# Tuning a minibinder against a CYTH domain protein

The target is a CYTH domain-containing protein from an unclassified Lysinibacillus, and the sequence used here may be just one domain of it. The binding site spans several strands, a helix and nearby loops, mixing hydrophobic side chains with polar and charged ones.

Target sequence: MQEIERKFLIGELPKGMSPFETKTVYQNYLTVHGIEEVRIRKQVEGGIEKFDMSYKSGSGMIRNEIKFDISKEVFVDLDNLALKPGVEKYRRFFDYKGYDLMIDIFVNPELVVAEIEFESEQQAKEFTPPSWFGEEVTHLKEYKTKNIWRGLIQ

Starting design, a 90-residue minibinder: MRLRRRRRRLEEIEKFLEIFLRRLENDDDDDDDDDDDDDDDDEEVVELYRRRLRRIIQVILRLWSENRGTSSPEQSRAYRKIYGPFQRQL

All structures and binding effects below are computed, not measured. The binder meets the target with its first and third helices. Each mutant is made from the best design so far, called the working design, and every mutation is in the binder.

1. Ile19→Leu alters a first-helix residue that rests against the target's Tyr55. Predicted affinity falls sharply, and the mutant has no reliable placement on the target. The two side chains are equally large and similarly hydrophobic, so shape probably matters here, perhaps isoleucine's branch next to the backbone.

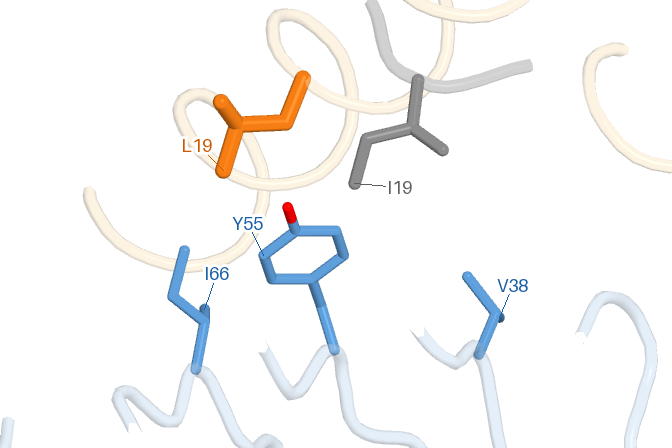
Ile19→Leu near target Val38, Tyr55 and Ile66, with the old side chain gray, the new one orange and target residues blue. Dashes in these pictures mark polar contacts in a single prediction; the description keeps to bonds found in a majority of the models.

2. Lys15→Arg changes a residue lying on target Tyr55 and Ile66, while Arg62→Tyr replaces the third helix's salt-bridge partner for target Asp77. The pair is predicted to be very harmful. No dependable complex emerges. Tyrosine cannot supply the positive charge that Asp77 pairs with, but either mutation could be responsible.

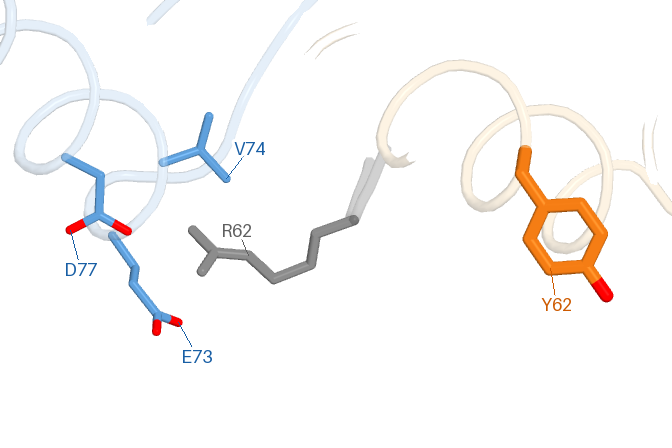
Arg62→Tyr, overlaid on the earlier pose, beside target Glu73, Val74 and Asp77.

3. Arg55→Glu reverses the charge of a third-helix residue that leans on target Leu81. This is expected to hurt badly, and the binder's position becomes uncertain. Glutamate may cover the leucine less well than arginine's long stem, or its charge may be unwelcome near target Asp77.

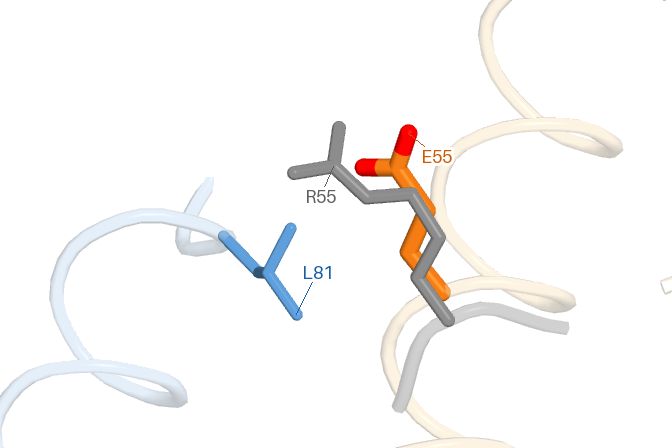
Arg55→Glu next to target Leu81.

4. Phe20→Val shrinks a first-helix side chain that touches target Leu30, Thr31 and Val38. The mutant is far inferior by the score, with no trustworthy bound arrangement. Valine is probably too short to fill the largely hydrophobic patch under the ring.

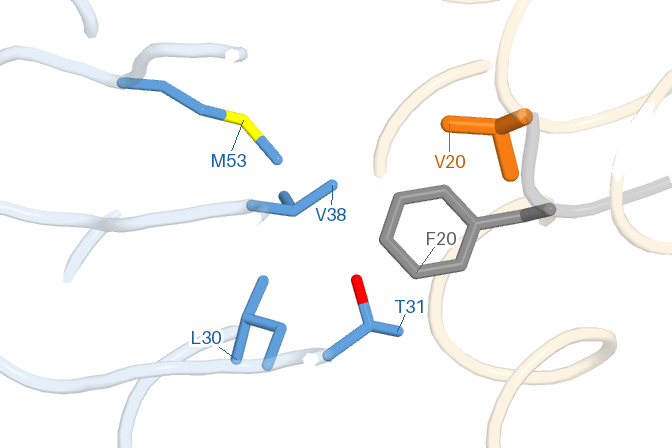
Phe20→Val among target Leu30, Thr31, Val38 and Met53.

5. Tyr49→Glu replaces a third-helix residue with no consistent target contact. Predicted affinity rises, and this mutant becomes the working design. Glu49 only grazes target Leu83, while binder Leu63 loses touch with target Val74, so the contacts do not explain the gain.

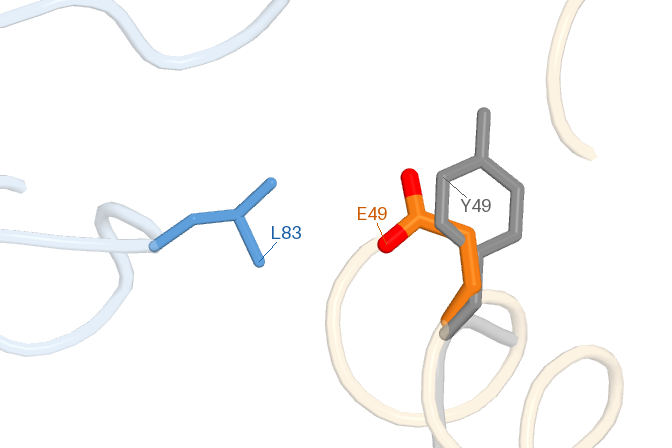
Tyr49→Glu near target Leu83.

6. Glu14→Leu alters a first-helix position without a steady partner, and Ile60→Leu alters a third-helix contact with target Met53. The predicted effect is strongly negative. Leu14 stays uninvolved and Leu60 still meets Met53, but the binder shifts. Its Arg9 gains target Ile66 and the Lys67 backbone, and its Ile13 reaches Met53, while its Phe16 loses Met53 and Ser54. A different shape at position 60 may unsettle the central packing, though that mutation is not tested alone.

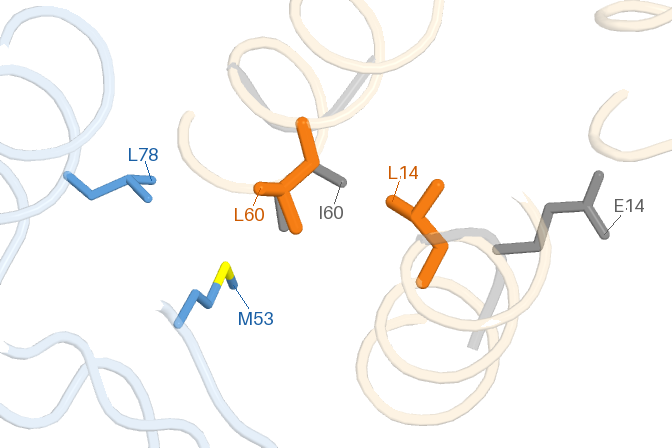
Ile60→Leu and Glu14→Leu, with target Met53 and Leu78.

7. Val59→Lys and Arg62→Lys both face the target's helix, where the valine touches Asp77 and Leu78 and the arginine pairs with Asp77. Predicted affinity falls steeply, leaving no convincing docked structure. Pressing a charge against Leu78 is a plausible cost, and the shorter Lys62 may also reach Asp77 less easily.

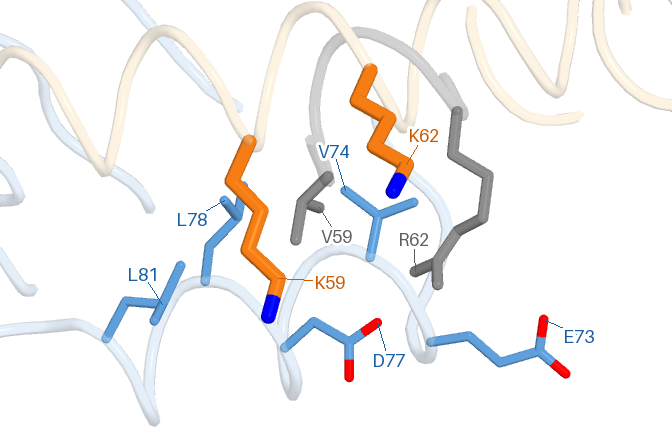
Val59→Lys and Arg62→Lys opposite target Glu73, Val74, Asp77, Leu78 and Leu81.

8. Glu12→Gln and Arg22→Leu remove two first-helix charges, one resting on target Ile66 and the other bridging to target Glu36. Together they are predicted to be harmless, but are not kept. Gln12 touches both Ile66 and Phe68, while Leu22 has no steady partner. The salt bridge may be dispensable, or the added packing may offset its loss.

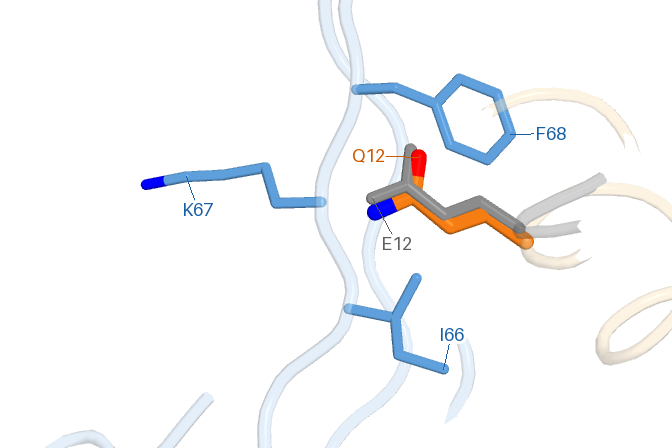
Glu12→Gln beside target Ile66, Lys67 and Phe68.

9. Glu49→Ala trims the residue grazing target Leu83. Its companion, Arg52→Asn, replaces a third-helix arginine that hydrogen bonds to the backbones of target Leu30 and Leu81 and lies against Leu81 and Leu83. By the score, the mutant is much inferior. The binder moves, Ala49 brushes Leu30, and Asn52 keeps only its Leu81 interactions. Asparagine seems too short to span both backbone sites, though losing Glu49 may contribute.

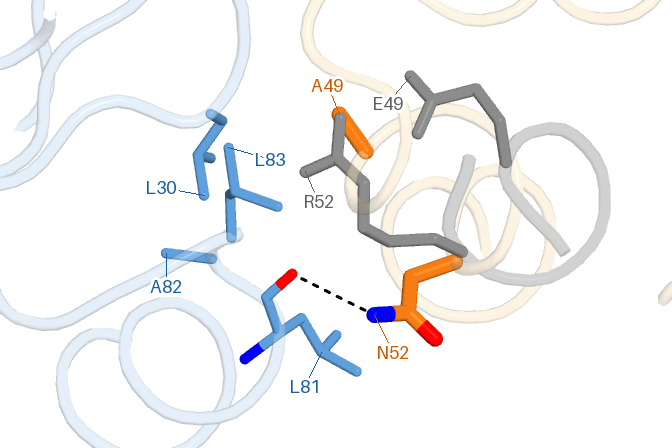
Arg52→Asn and Glu49→Ala near target Leu30, Leu81, Ala82 and Leu83.

10. Ile56→Leu changes a third-helix contact with target Leu30 and Leu81, and Val59→Trp enlarges the residue on target Asp77 and Leu78. The combination is expected to hurt greatly, and the binder cannot be placed with confidence. Tryptophan may be too bulky to fit between the helices, although the reshaped position 56 could matter too.

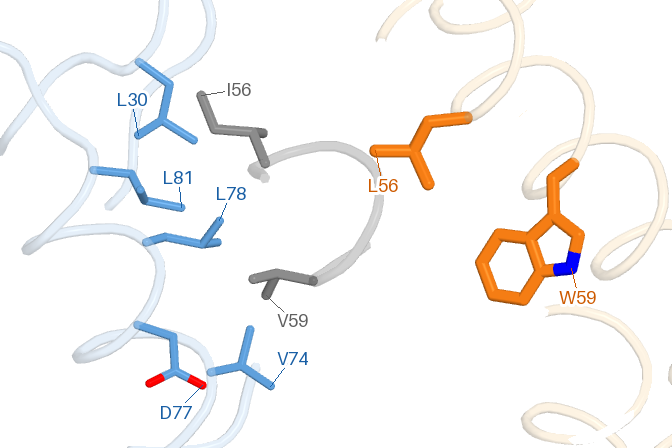
Ile56→Leu and Val59→Trp, overlaid on the earlier pose, with target Leu30, Val74, Asp77, Leu78 and Leu81.

11. Met1→Lys changes the binder's first residue, in a loop with no lasting target contact. Predicted affinity is about the same, and the working design stays. Lysine finds no partner either, which probably accounts for the indifference.

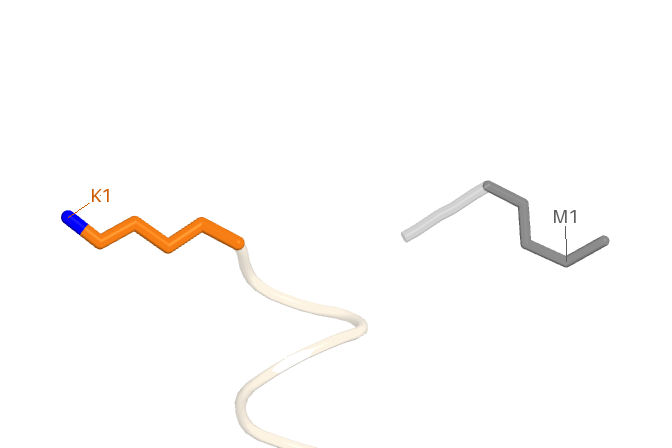
Met1→Lys, with the old binder overlaid on the new pose and no target residue close enough to draw.

12. Arg9→Lys alters a first-helix contact with target Phe68, while Phe16→Asn replaces a ring nestled among target Val38, Met53, Ser54, Tyr55 and Ile66. The predicted effect is large and negative, with no well-defined complex. A small polar amide likely suits this mostly hydrophobic surface poorly, though the two mutations are not separated.

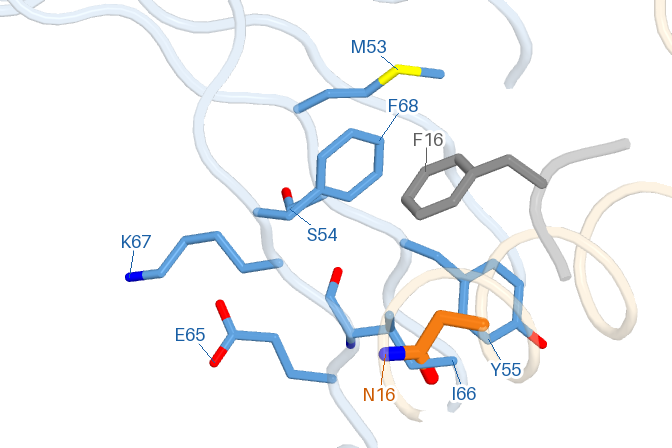
Phe16→Asn, overlaid on the earlier pose, with target residues including Met53, Ser54, Tyr55, Ile66 and Phe68.

13. Val59→Ile adds one carbon to the side chain on target Asp77 and Leu78. The predicted effect is roughly neutral, so valine stays. Isoleucine keeps both contacts, and binder Leu63 trades target Phe68 for Val74. There appears to be room for a slightly larger residue of similar shape and chemistry.

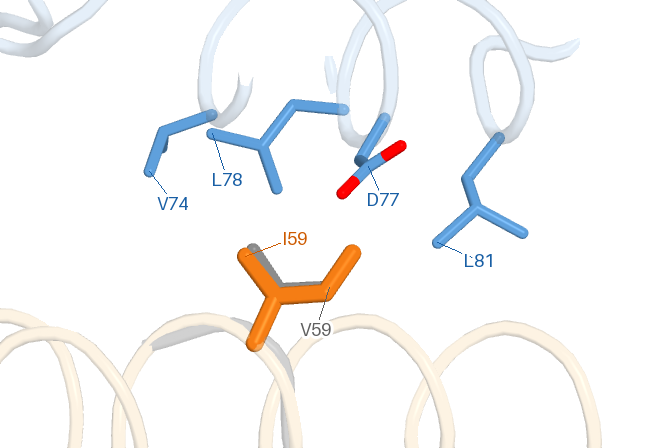
Val59→Ile against target Val74, Asp77, Leu78 and Leu81.

14. Arg52→Lys swaps the residue bonded to the backbones of target Leu30 and Leu81, and Leu63→Met changes a third-helix contact with target Phe68. Predicted affinity falls a long way. The binder shifts, and Lys52 loses both hydrogen bonds, merely skimming target Leu81, Ala82 and Leu83. Met63 keeps Phe68 and adds Val74. This suggests that charge alone cannot replace arginine's forked hydrogen-bonding tip, although methionine may share the blame.

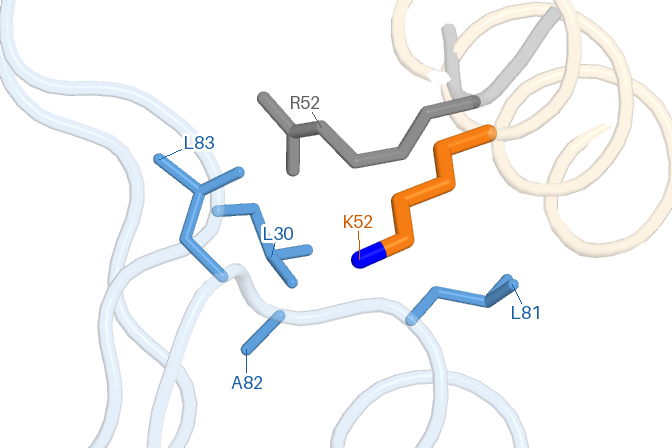
Arg52→Lys near target Leu30, Leu81, Ala82 and Leu83.

15. Arg22→Ile replaces the salt-bridge partner of target Glu36, and Glu49→Asp shortens the residue at the edge of target Leu83. The pair is predicted to be harmful. Neither new residue holds a contact, and the binder repositions. Its Glu44 and Val46 form backbone hydrogen bonds with target Gly34 and Val32, but its Arg52 loses Leu83 and the bond to Leu30. Since mutant 8 tolerates losing the salt bridge, the disturbance around Arg52 is perhaps the likelier cause.

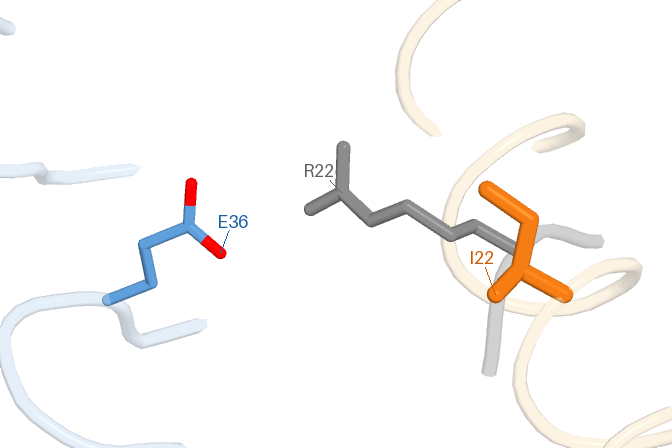
Arg22→Ile beside target Glu36.

16. Arg9→Ser shortens a residue on target Phe68, and Asp28→Gly removes a first-helix side chain that just reaches target His33. By the score the mutant is about level, and it is not carried forward. Ser9 still touches Phe68, while Gly28 makes no steady contact. Neither original side chain seems essential.

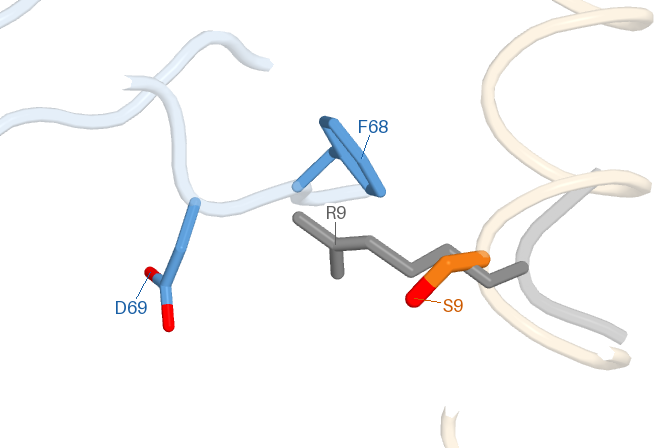
Arg9→Ser next to target Phe68 and Asp69.

17. Phe16→Met replaces the ring on target Val38, Met53, Ser54, Tyr55 and Ile66, while Ile19→Val trims its neighbor on Tyr55. The pair is expected to help and joins the working design. Met16 exchanges Ile66 for Phe68 and keeps the other contacts, and Val19 stays on Tyr55. Binder Glu12 gains Phe68 as Arg9 loses it, and binder Phe20 reaches Met53. Flexible methionine may let nearby residues settle, while valine retains the branching that leucine lacks in mutant 1. Neither can be credited alone.

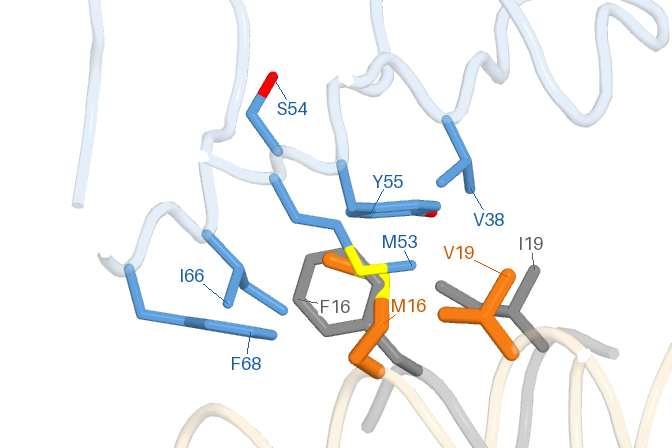
Phe16→Met and Ile19→Val over target Val38, Met53, Ser54, Tyr55, Ile66 and Phe68.

The best design overall is mutant 17, carrying Phe16→Met, Ile19→Val and Tyr49→Glu. It is far superior to the start by the score, and its interface is predicted with confidence.

Final sequence: MRLRRRRRRLEEIEKMLEVFLRRLENDDDDDDDDDDDDDDDDEEVVELERRRLRRIIQVILRLWSENRGTSSPEQSRAYRKIYGPFQRQL

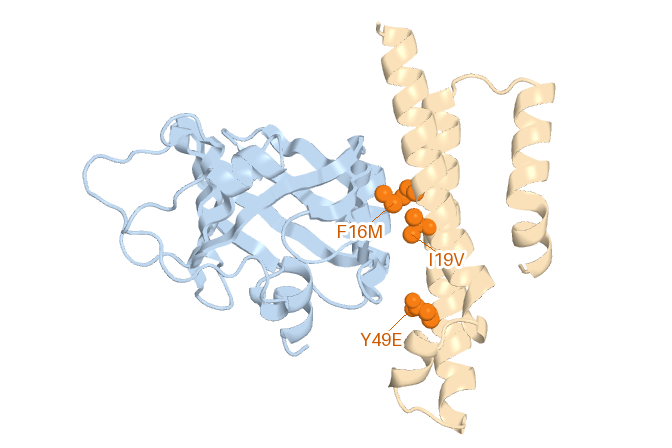
The final complex, with the target pale blue, the binder pale orange and the side chains changed from the start as orange spheres.

For this target, the predictions favor hydrophobic side chains along the binder's first helix, covering target Val38, Met53 and Tyr55. That means methionine or phenylalanine at 16, a large ring at 20, and valine or isoleucine at 19. On the third helix, they favor Arg52 for its hydrogen bonds to the target backbone, Arg55 over Leu81, and valine or isoleucine at 59. Ile56, Ile60 and the Arg62 salt bridge to target Asp77 look worth keeping, though that evidence comes only from paired mutations. Glutamate is preferred at 49 for unclear reasons, while positions 1, 9, 12, 22 and 28 tolerate some change.

The predictions argue against leucine at 19, a small residue at 20 and an acid at 55. More tentatively, they disfavor a small polar residue at 16, anything shorter than arginine at 52, and charge or great bulk at 59.